Scientist: How does a small helical protein grip a site made largely of loops, where greasy side chains sit among charged ones? It has to cover the former without stranding the latter away from water. Our target is a polyisoprenoid-binding protein from an Acidobacteriota bacterium, possibly just one domain of it.

The target sequence is: MKYNLDMEHTAITFKVRHFFSKVPGRFSKFSGTLMIDEENFANSSVKVEIESASIDTNDEARDRHLRSDAFFDVENHPAITFDSTGIRLQGDTKLFIDGNLTIRGVTKAVTLEGEILGFGKMYGVRRGAFEASVTINRKDFNVSWNDVIEGGGFVLGNDVEITLNLEAKKAKS

The 71-residue minibinder starts as: SGNIDDLSPEYRKFAYMIRDQMIKDMAEIVKLLNKLKEKGEMSKEELKLFIDYTGKFSWYADDFYAVLQMQ

Colleague: Every structure and outcome here comes from prediction, with no binding measured. Each candidate is compared with the working design, the best one up to that point.

Scientist: Take Phe14Val in the binder's first helix, with Gly55Arg in its second. What happens?

Colleague: Computed binding drops sharply, and no reliable pose emerges. Phe14 rests against the target's Phe19 and Phe20, while Gly55 only grazes its Ala61 and His65. Valine may cover too little, or arginine may crowd a tight spot.

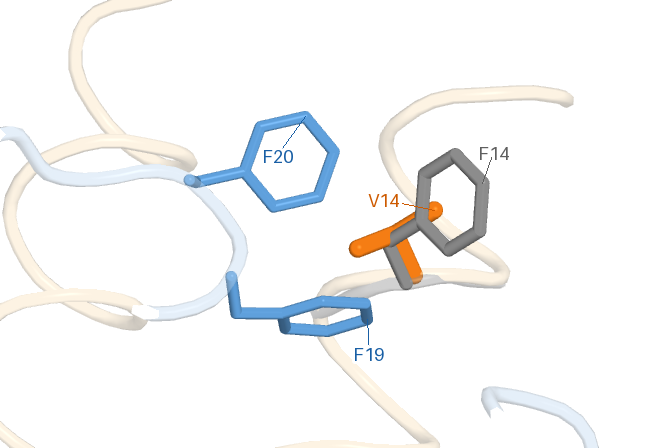
Phe14Val is overlaid on the earlier pose near target Phe19 and Phe20, with the old side chain gray, the new one orange and target residues blue. Each close-up shows one of several predicted models, with close polar atoms joined by dashes; the discussion ignores those that don't recur across predictions.

Scientist: What about Lys56Met and Asp62Thr, both in the second helix?

Colleague: The pair underperforms badly in silico, with no dependable placement. Lys56 lies against the target's Trp145 and forms a salt bridge with its Asp147; binder Asp62 pairs with target Arg62. Both charges disappear together, so neither can be singled out.

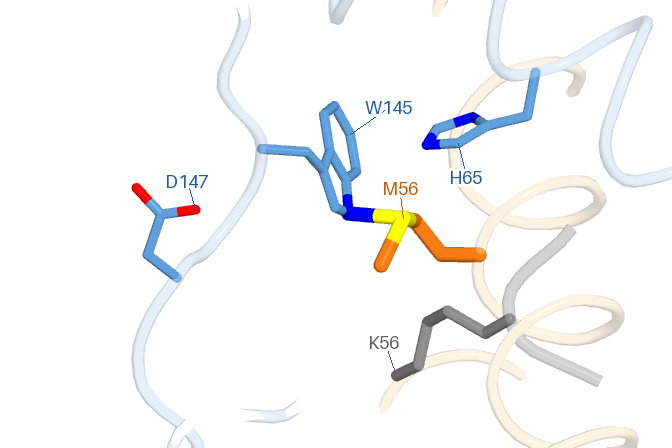
Lys56Met is shown with target His65, Trp145 and Asp147.

Scientist: And Lys56Ser with Asp63Ser, along the same helix?

Colleague: Computed binding falls steeply, leaving the pose uncertain. Asp63 hydrogen-bonds to the target's His18 and Ser21, and to the backbone of its Phe20 and Ser21. Serine probably cannot sustain that network, and the Lys56 charge goes as well.

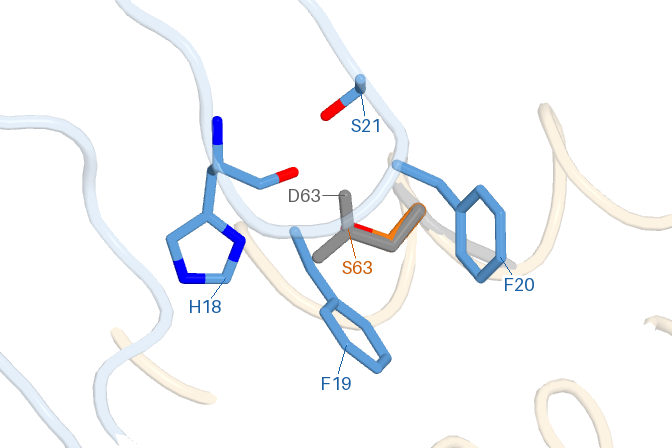
Asp63Ser is overlaid on the earlier pose beside target His18, Phe19, Phe20 and Ser21.

Scientist: How does Gln21Leu, in the first helix, fare with Asp62Ala?

Colleague: It underperforms by a wide margin in silico, without a credible pose. Binder Gln21 leans on target Ile149, a reasonable neighbor for leucine. Alanine, however, offers target Arg62 neither a charge nor a side-chain hydrogen bond, which may be the cost.

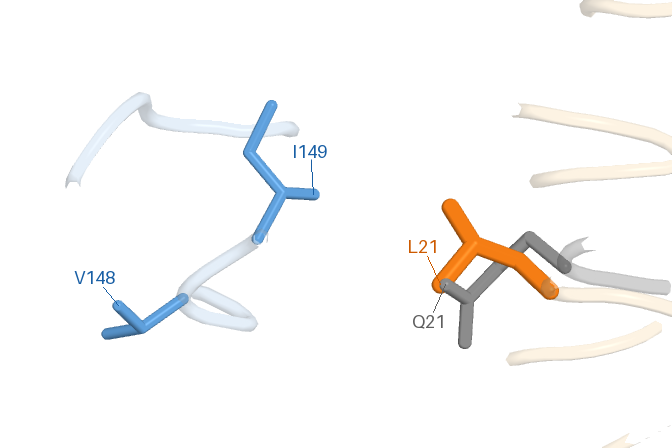
Gln21Leu is shown with target Val148 and Ile149.

Scientist: Suppose the binder takes Tyr11Asn in the first helix and Tyr65Pro in the second?

Colleague: Computed binding goes far down, and the complex no longer settles. Tyr11 covers part of target Phe20, which the small, polar asparagine would do poorly. Binder Tyr65 has no lasting target contact, but proline lacks a backbone NH and could distort the helix.

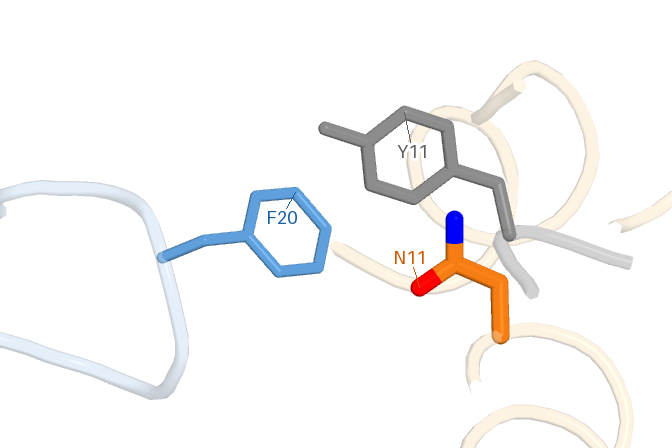
Tyr11Asn is shown beside target Phe20.

Scientist: What do Lys48Leu and Asp52Leu do, early in the second helix?

Colleague: They underperform heavily in silico, and the pose is unresolved. Lys48 makes a salt bridge with target Asp69, and Asp52 brushes target His65. Leucines remove that charge pair and put grease on a polar stretch; either could matter.

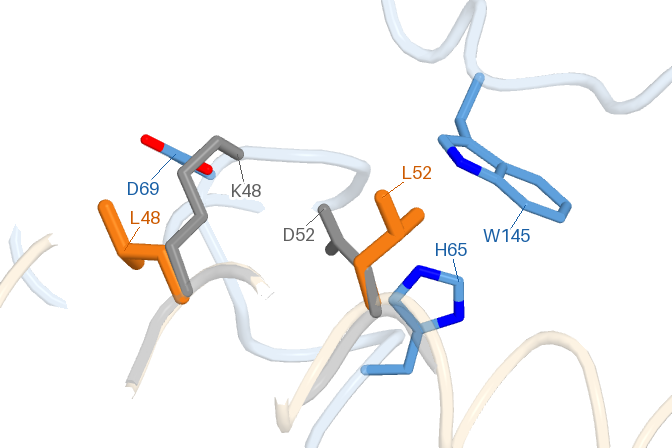
Asp52Leu and Lys48Leu are overlaid on the earlier pose near target His65, Asp69 and Trp145.

Scientist: How about Gln21Ser with Ile51Val, one in each helix?

Colleague: Down goes computed binding, a long way, with no trustworthy pose. Gln21 meets target Ile149, and Ile51 lies along target Arg64. Both substitutions shorten a packing side chain, which may loosen the fit, though so large a drop is hard to explain from these contacts.

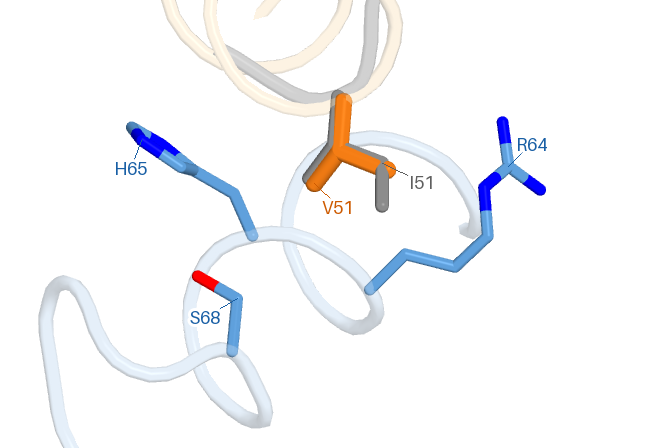
Ile51Val is shown with target Arg64, His65 and Ser68.

Scientist: And Asp63Thr with Ala66Pro, late in the second helix?

Colleague: This candidate greatly underperforms in silico and finds no firm placement. Threonine lacks the carboxylate that Asp63 presents to the target's His18 and Ser21. Proline could also bend the helix where Ala66 touches target Phe20.

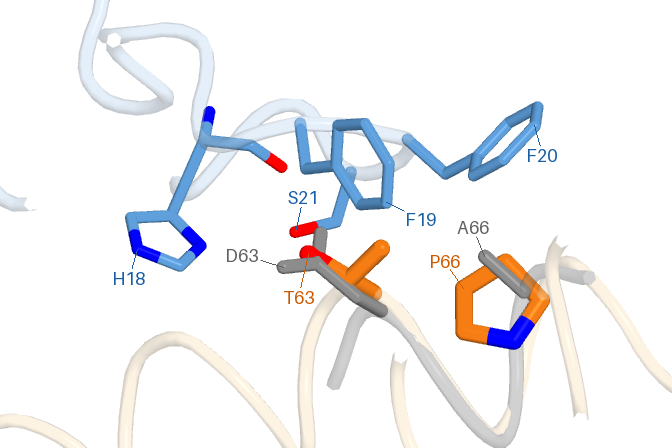
Asp63Thr and Ala66Pro are overlaid on the earlier pose beside target His18, Phe19, Phe20 and Ser21.

Scientist: What comes of Asp52Asn together with Asp62Glu?

Colleague: A large fall in computed binding, again without a convincing pose. Asparagine removes a charge near target His65, while glutamate keeps the charge facing target Arg62 but extends it by a carbon. The added reach might fit poorly, but the old contacts don't settle it.

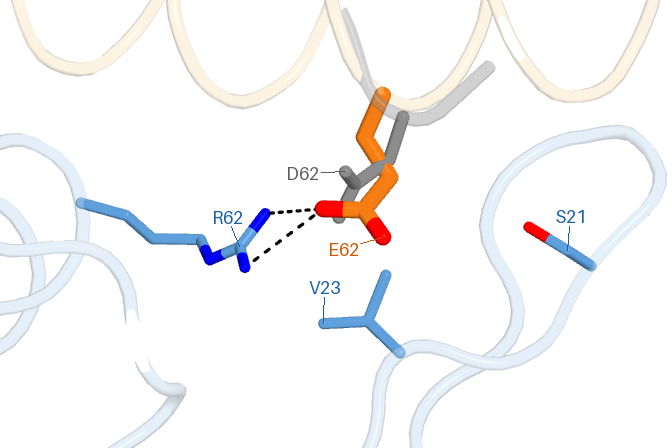
Asp62Glu is shown with target Ser21, Val23 and Arg62.

Scientist: What about Tyr11Glu with Lys56Arg?

Colleague: It underperforms in silico, so the starting sequence remains the working design. Glu11 gives up tyrosine's contact with target Phe20. Arg56 keeps the salt bridge to target Asp147 and still lies on Trp145, though it no longer packs against Asp147. Uncovering Phe20 is a plausible cause, but arginine may contribute.

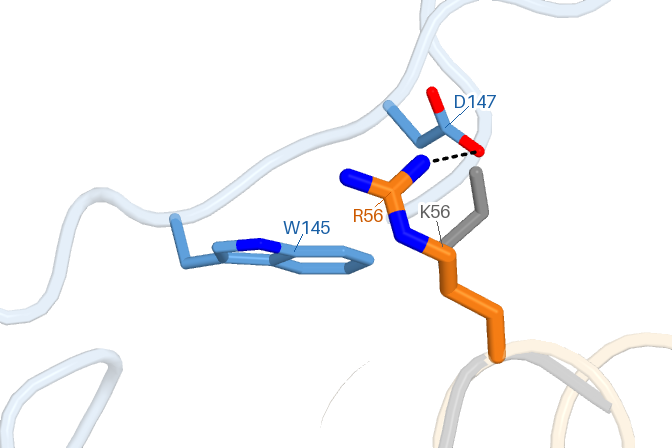
Lys56Arg is shown with target Trp145 and Asp147.

Scientist: And Asp52Glu combined with Asp62Thr?

Colleague: Computed binding goes up, and both substitutions enter the working design. Glu52 lightly touches the target's Trp145 as well as His65. Thr62 trades the salt bridge to target Arg62 for a hydrogen bond, while binder Trp59 loses contact with target Phe71. Neither substitution earns the credit alone, but that salt bridge is evidently dispensable here. This casts suspicion on Lys56Met in the earlier candidate containing Thr62.

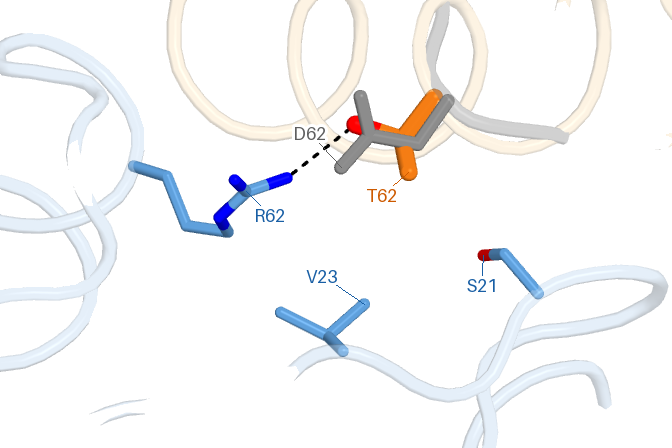
Asp62Thr is shown with target Ser21, Val23 and Arg62.

Scientist: What does Phe14Ile do by itself?

Colleague: It outperforms the working design in silico and is carried forward. Ile14 meets the same target rings as before, Phe19 and Phe20, so the contacts alone don't explain the gain. A branched aliphatic side chain may nestle against them more comfortably. The earlier valine came with Gly55Arg, so we cannot say it was too small.

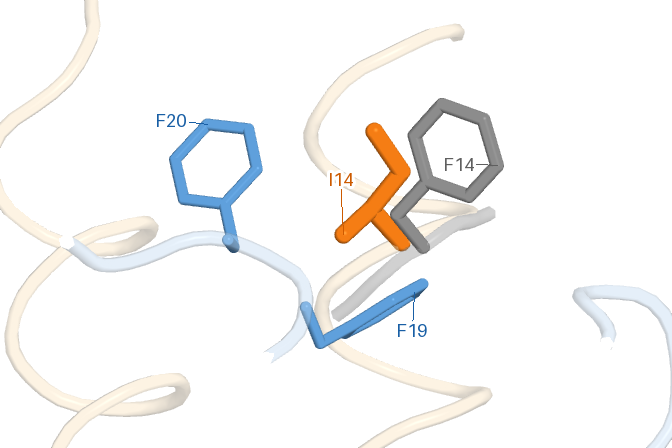
Phe14Ile is shown against target Phe19 and Phe20.

Scientist: And Tyr60Thr alone, in the second helix?

Colleague: Computed binding goes down. Tyr60 fits against the target's His18, Ile149 and Val155 and hydrogen-bonds to its Asp147. Threonine only skims His18 and Ile149, losing the hydrogen bond, and binder Asp25 now sits near the like-charged Asp147. The position seems to need tyrosine's bulk and reach.

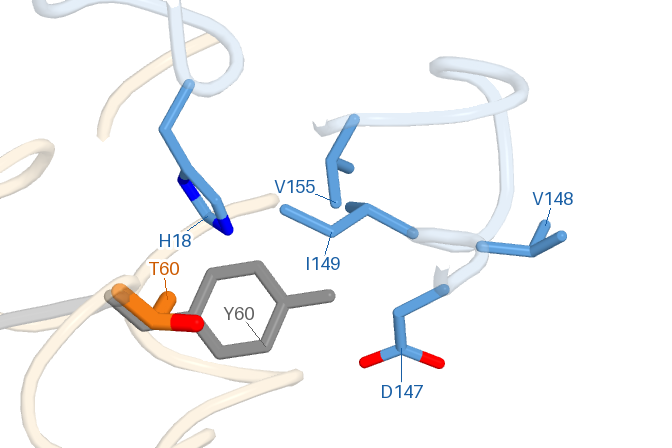
Tyr60Thr is shown with target His18, Asp147, Val148, Ile149 and Val155.

Scientist: How does Ser8Asn, in a binder loop, fare with Phe50Tyr in the second helix?

Colleague: It underperforms severely in silico, with no well-defined pose. Neither original residue holds a steady contact with the target, so the interface offers no explanation. An effect on the binder's own fold is possible.

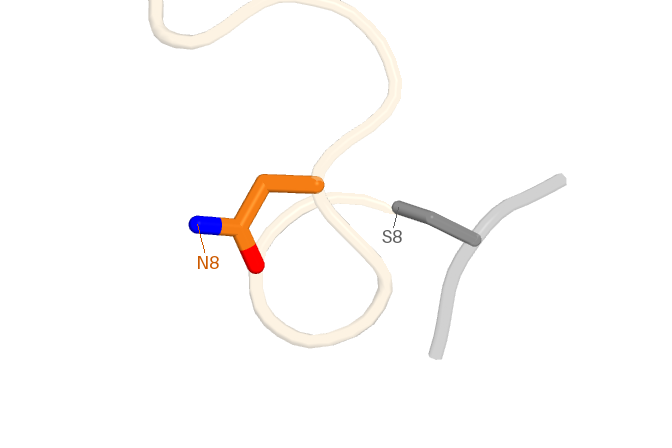
Ser8Asn is overlaid on the earlier pose, with no target residue near enough to draw.

Scientist: What about Ile51Met with Ser58Lys, both in the second helix?

Colleague: Computed binding plunges, and the placement becomes unreliable. Ile51 rests on target Arg64, and Ser58 hydrogen-bonds to target Asp59. Lysine might be too long for that spot, or repelled by target Arg62 nearby, while methionine changes the shape presented to Arg64.

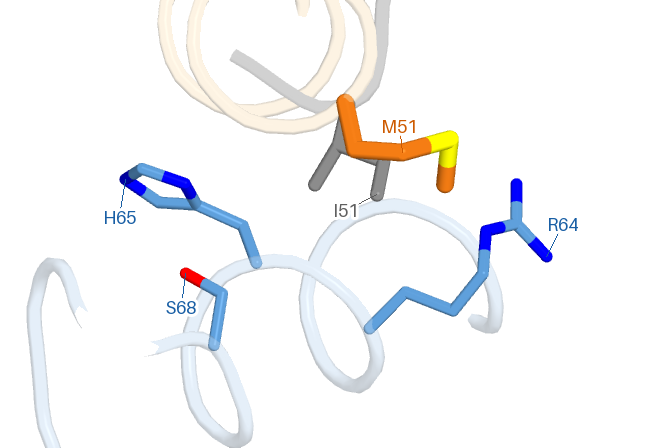
Ile51Met is shown with target Arg64, His65 and Ser68.

Scientist: And Ser58Asp with Asp63Glu?

Colleague: That pair underperforms markedly in silico, yielding no secure pose. Asp58 would put a negative charge beside target Asp59. Glu63 keeps its charge but may overshoot the hydrogen bonds to the target's His18, Phe20 and Ser21. Either could be responsible.

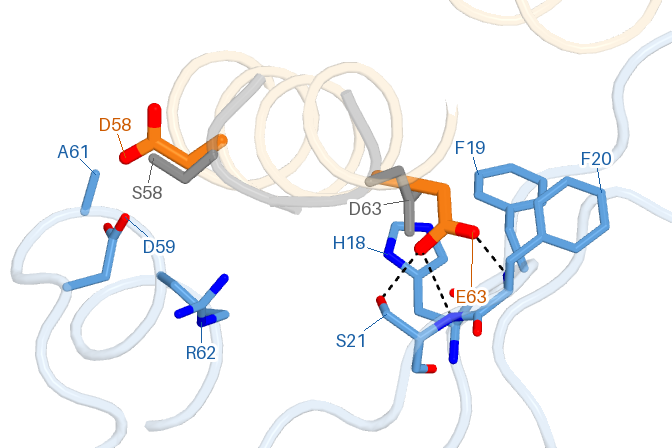
Asp63Glu and Ser58Asp are shown with target His18, Phe19, Phe20, Ser21, Asp59, Ala61 and Arg62.

Scientist: What happens with Arg12Gln, in the first helix, and Ser58Ala?

Colleague: Computed binding rises, and the working design takes both. Binder position 12 has no persistent target contact before or after. Ala58 gives up the hydrogen bond to target Asp59 and sits against target Arg62. A small, helix-favoring residue may suit this spot, which would fit the lysine and aspartate results, but Gln12 could also help indirectly.

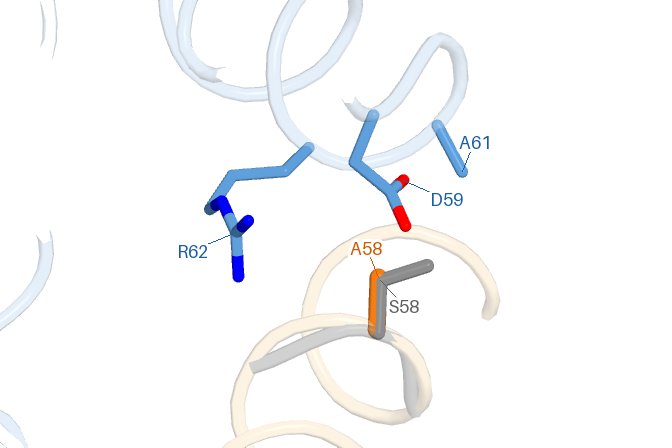
Ser58Ala is shown with target Asp59, Ala61 and Arg62.

Scientist: How does Phe50Tyr do alongside Tyr60Phe?

Colleague: It underperforms in silico, and neither substitution is kept. Tyr50 stays clear of the target. Phe60 retains the target's His18 and Val155 but loses Ile149 and the hydrogen bond to Asp147. Elsewhere, binder Ile51 gains target His65, and binder Met17 loses target Gly151. The missing hydroxyl is a likely cause, since Thr60 also loses that bond, though Phe50Tyr appears in both of its candidates without success and may share the blame.

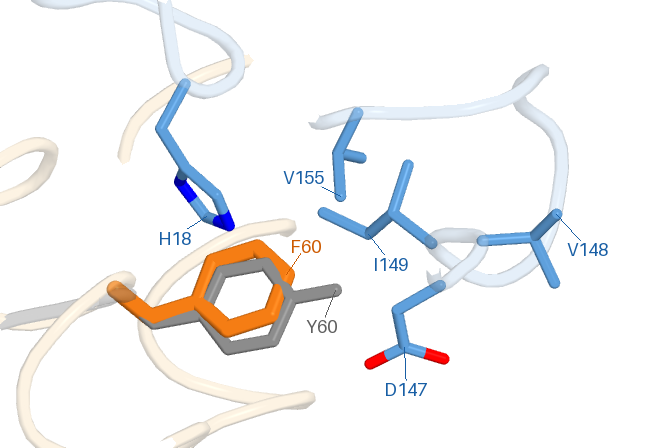
Tyr60Phe is shown with target His18, Asp147, Val148, Ile149 and Val155.

Scientist: Which design comes out best overall?

Colleague: The one carrying Arg12Gln, Phe14Ile, Asp52Glu, Ser58Ala and Asp62Thr. It far outperforms the start in silico, with a confidently predicted interface.

Its sequence is: SGNIDDLSPEYQKIAYMIRDQMIKDMAEIVKLLNKLKEKGEMSKEELKLFIEYTGKFAWYATDFYAVLQMQ

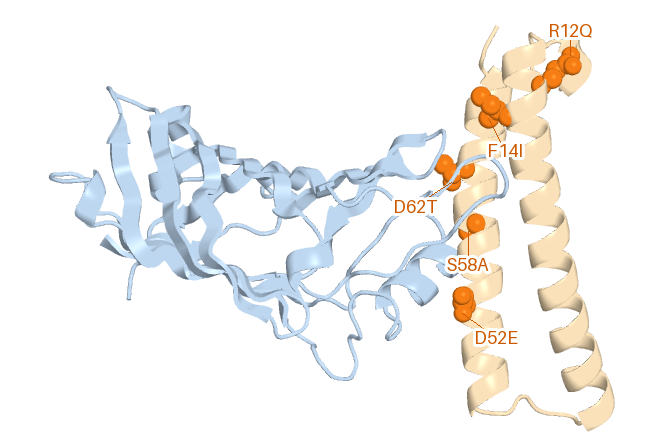
The final complex is shown with the target pale blue, the binder pale orange and the side chains that differ from the start as orange spheres.

Scientist: So what does this target want from a binder?

Colleague: The predictions favor nonpolar cover for the target's Phe19 and Phe20, supplied by binder Tyr11, Ile14, Met17, Ile18, Val67 and Met70, with isoleucine preferred over phenylalanine at 14. At the center, binder Trp59 lies among the target's Val16, His18, Val23, Arg62, Leu66 and Leu156 and hydrogen-bonds to its His65, although no candidate tests replacing it. Beside it, binder Tyr60 provides both a ring for packing and a hydroxyl that reaches target Asp147.

They also favor keeping binder Asp63 for its hydrogen bonds around the target's His18 and Ser21, and small, uncharged residues at binder 58 and 62, facing target Arg62. Binder Lys24, Lys48 and Lys56 answer the target's Glu150, Asp69 and Asp147, while binder Gln21 and Ile51 rest on its Ile149 and Arg64.

The predictions argue against shrinking Tyr60. More tentatively, because these substitutions come in pairs, they disfavor prolines in the second helix, charged side chains at 58, small or acidic replacements for Tyr11, changes to Asp63, and removing the positive charge at 48 or 56.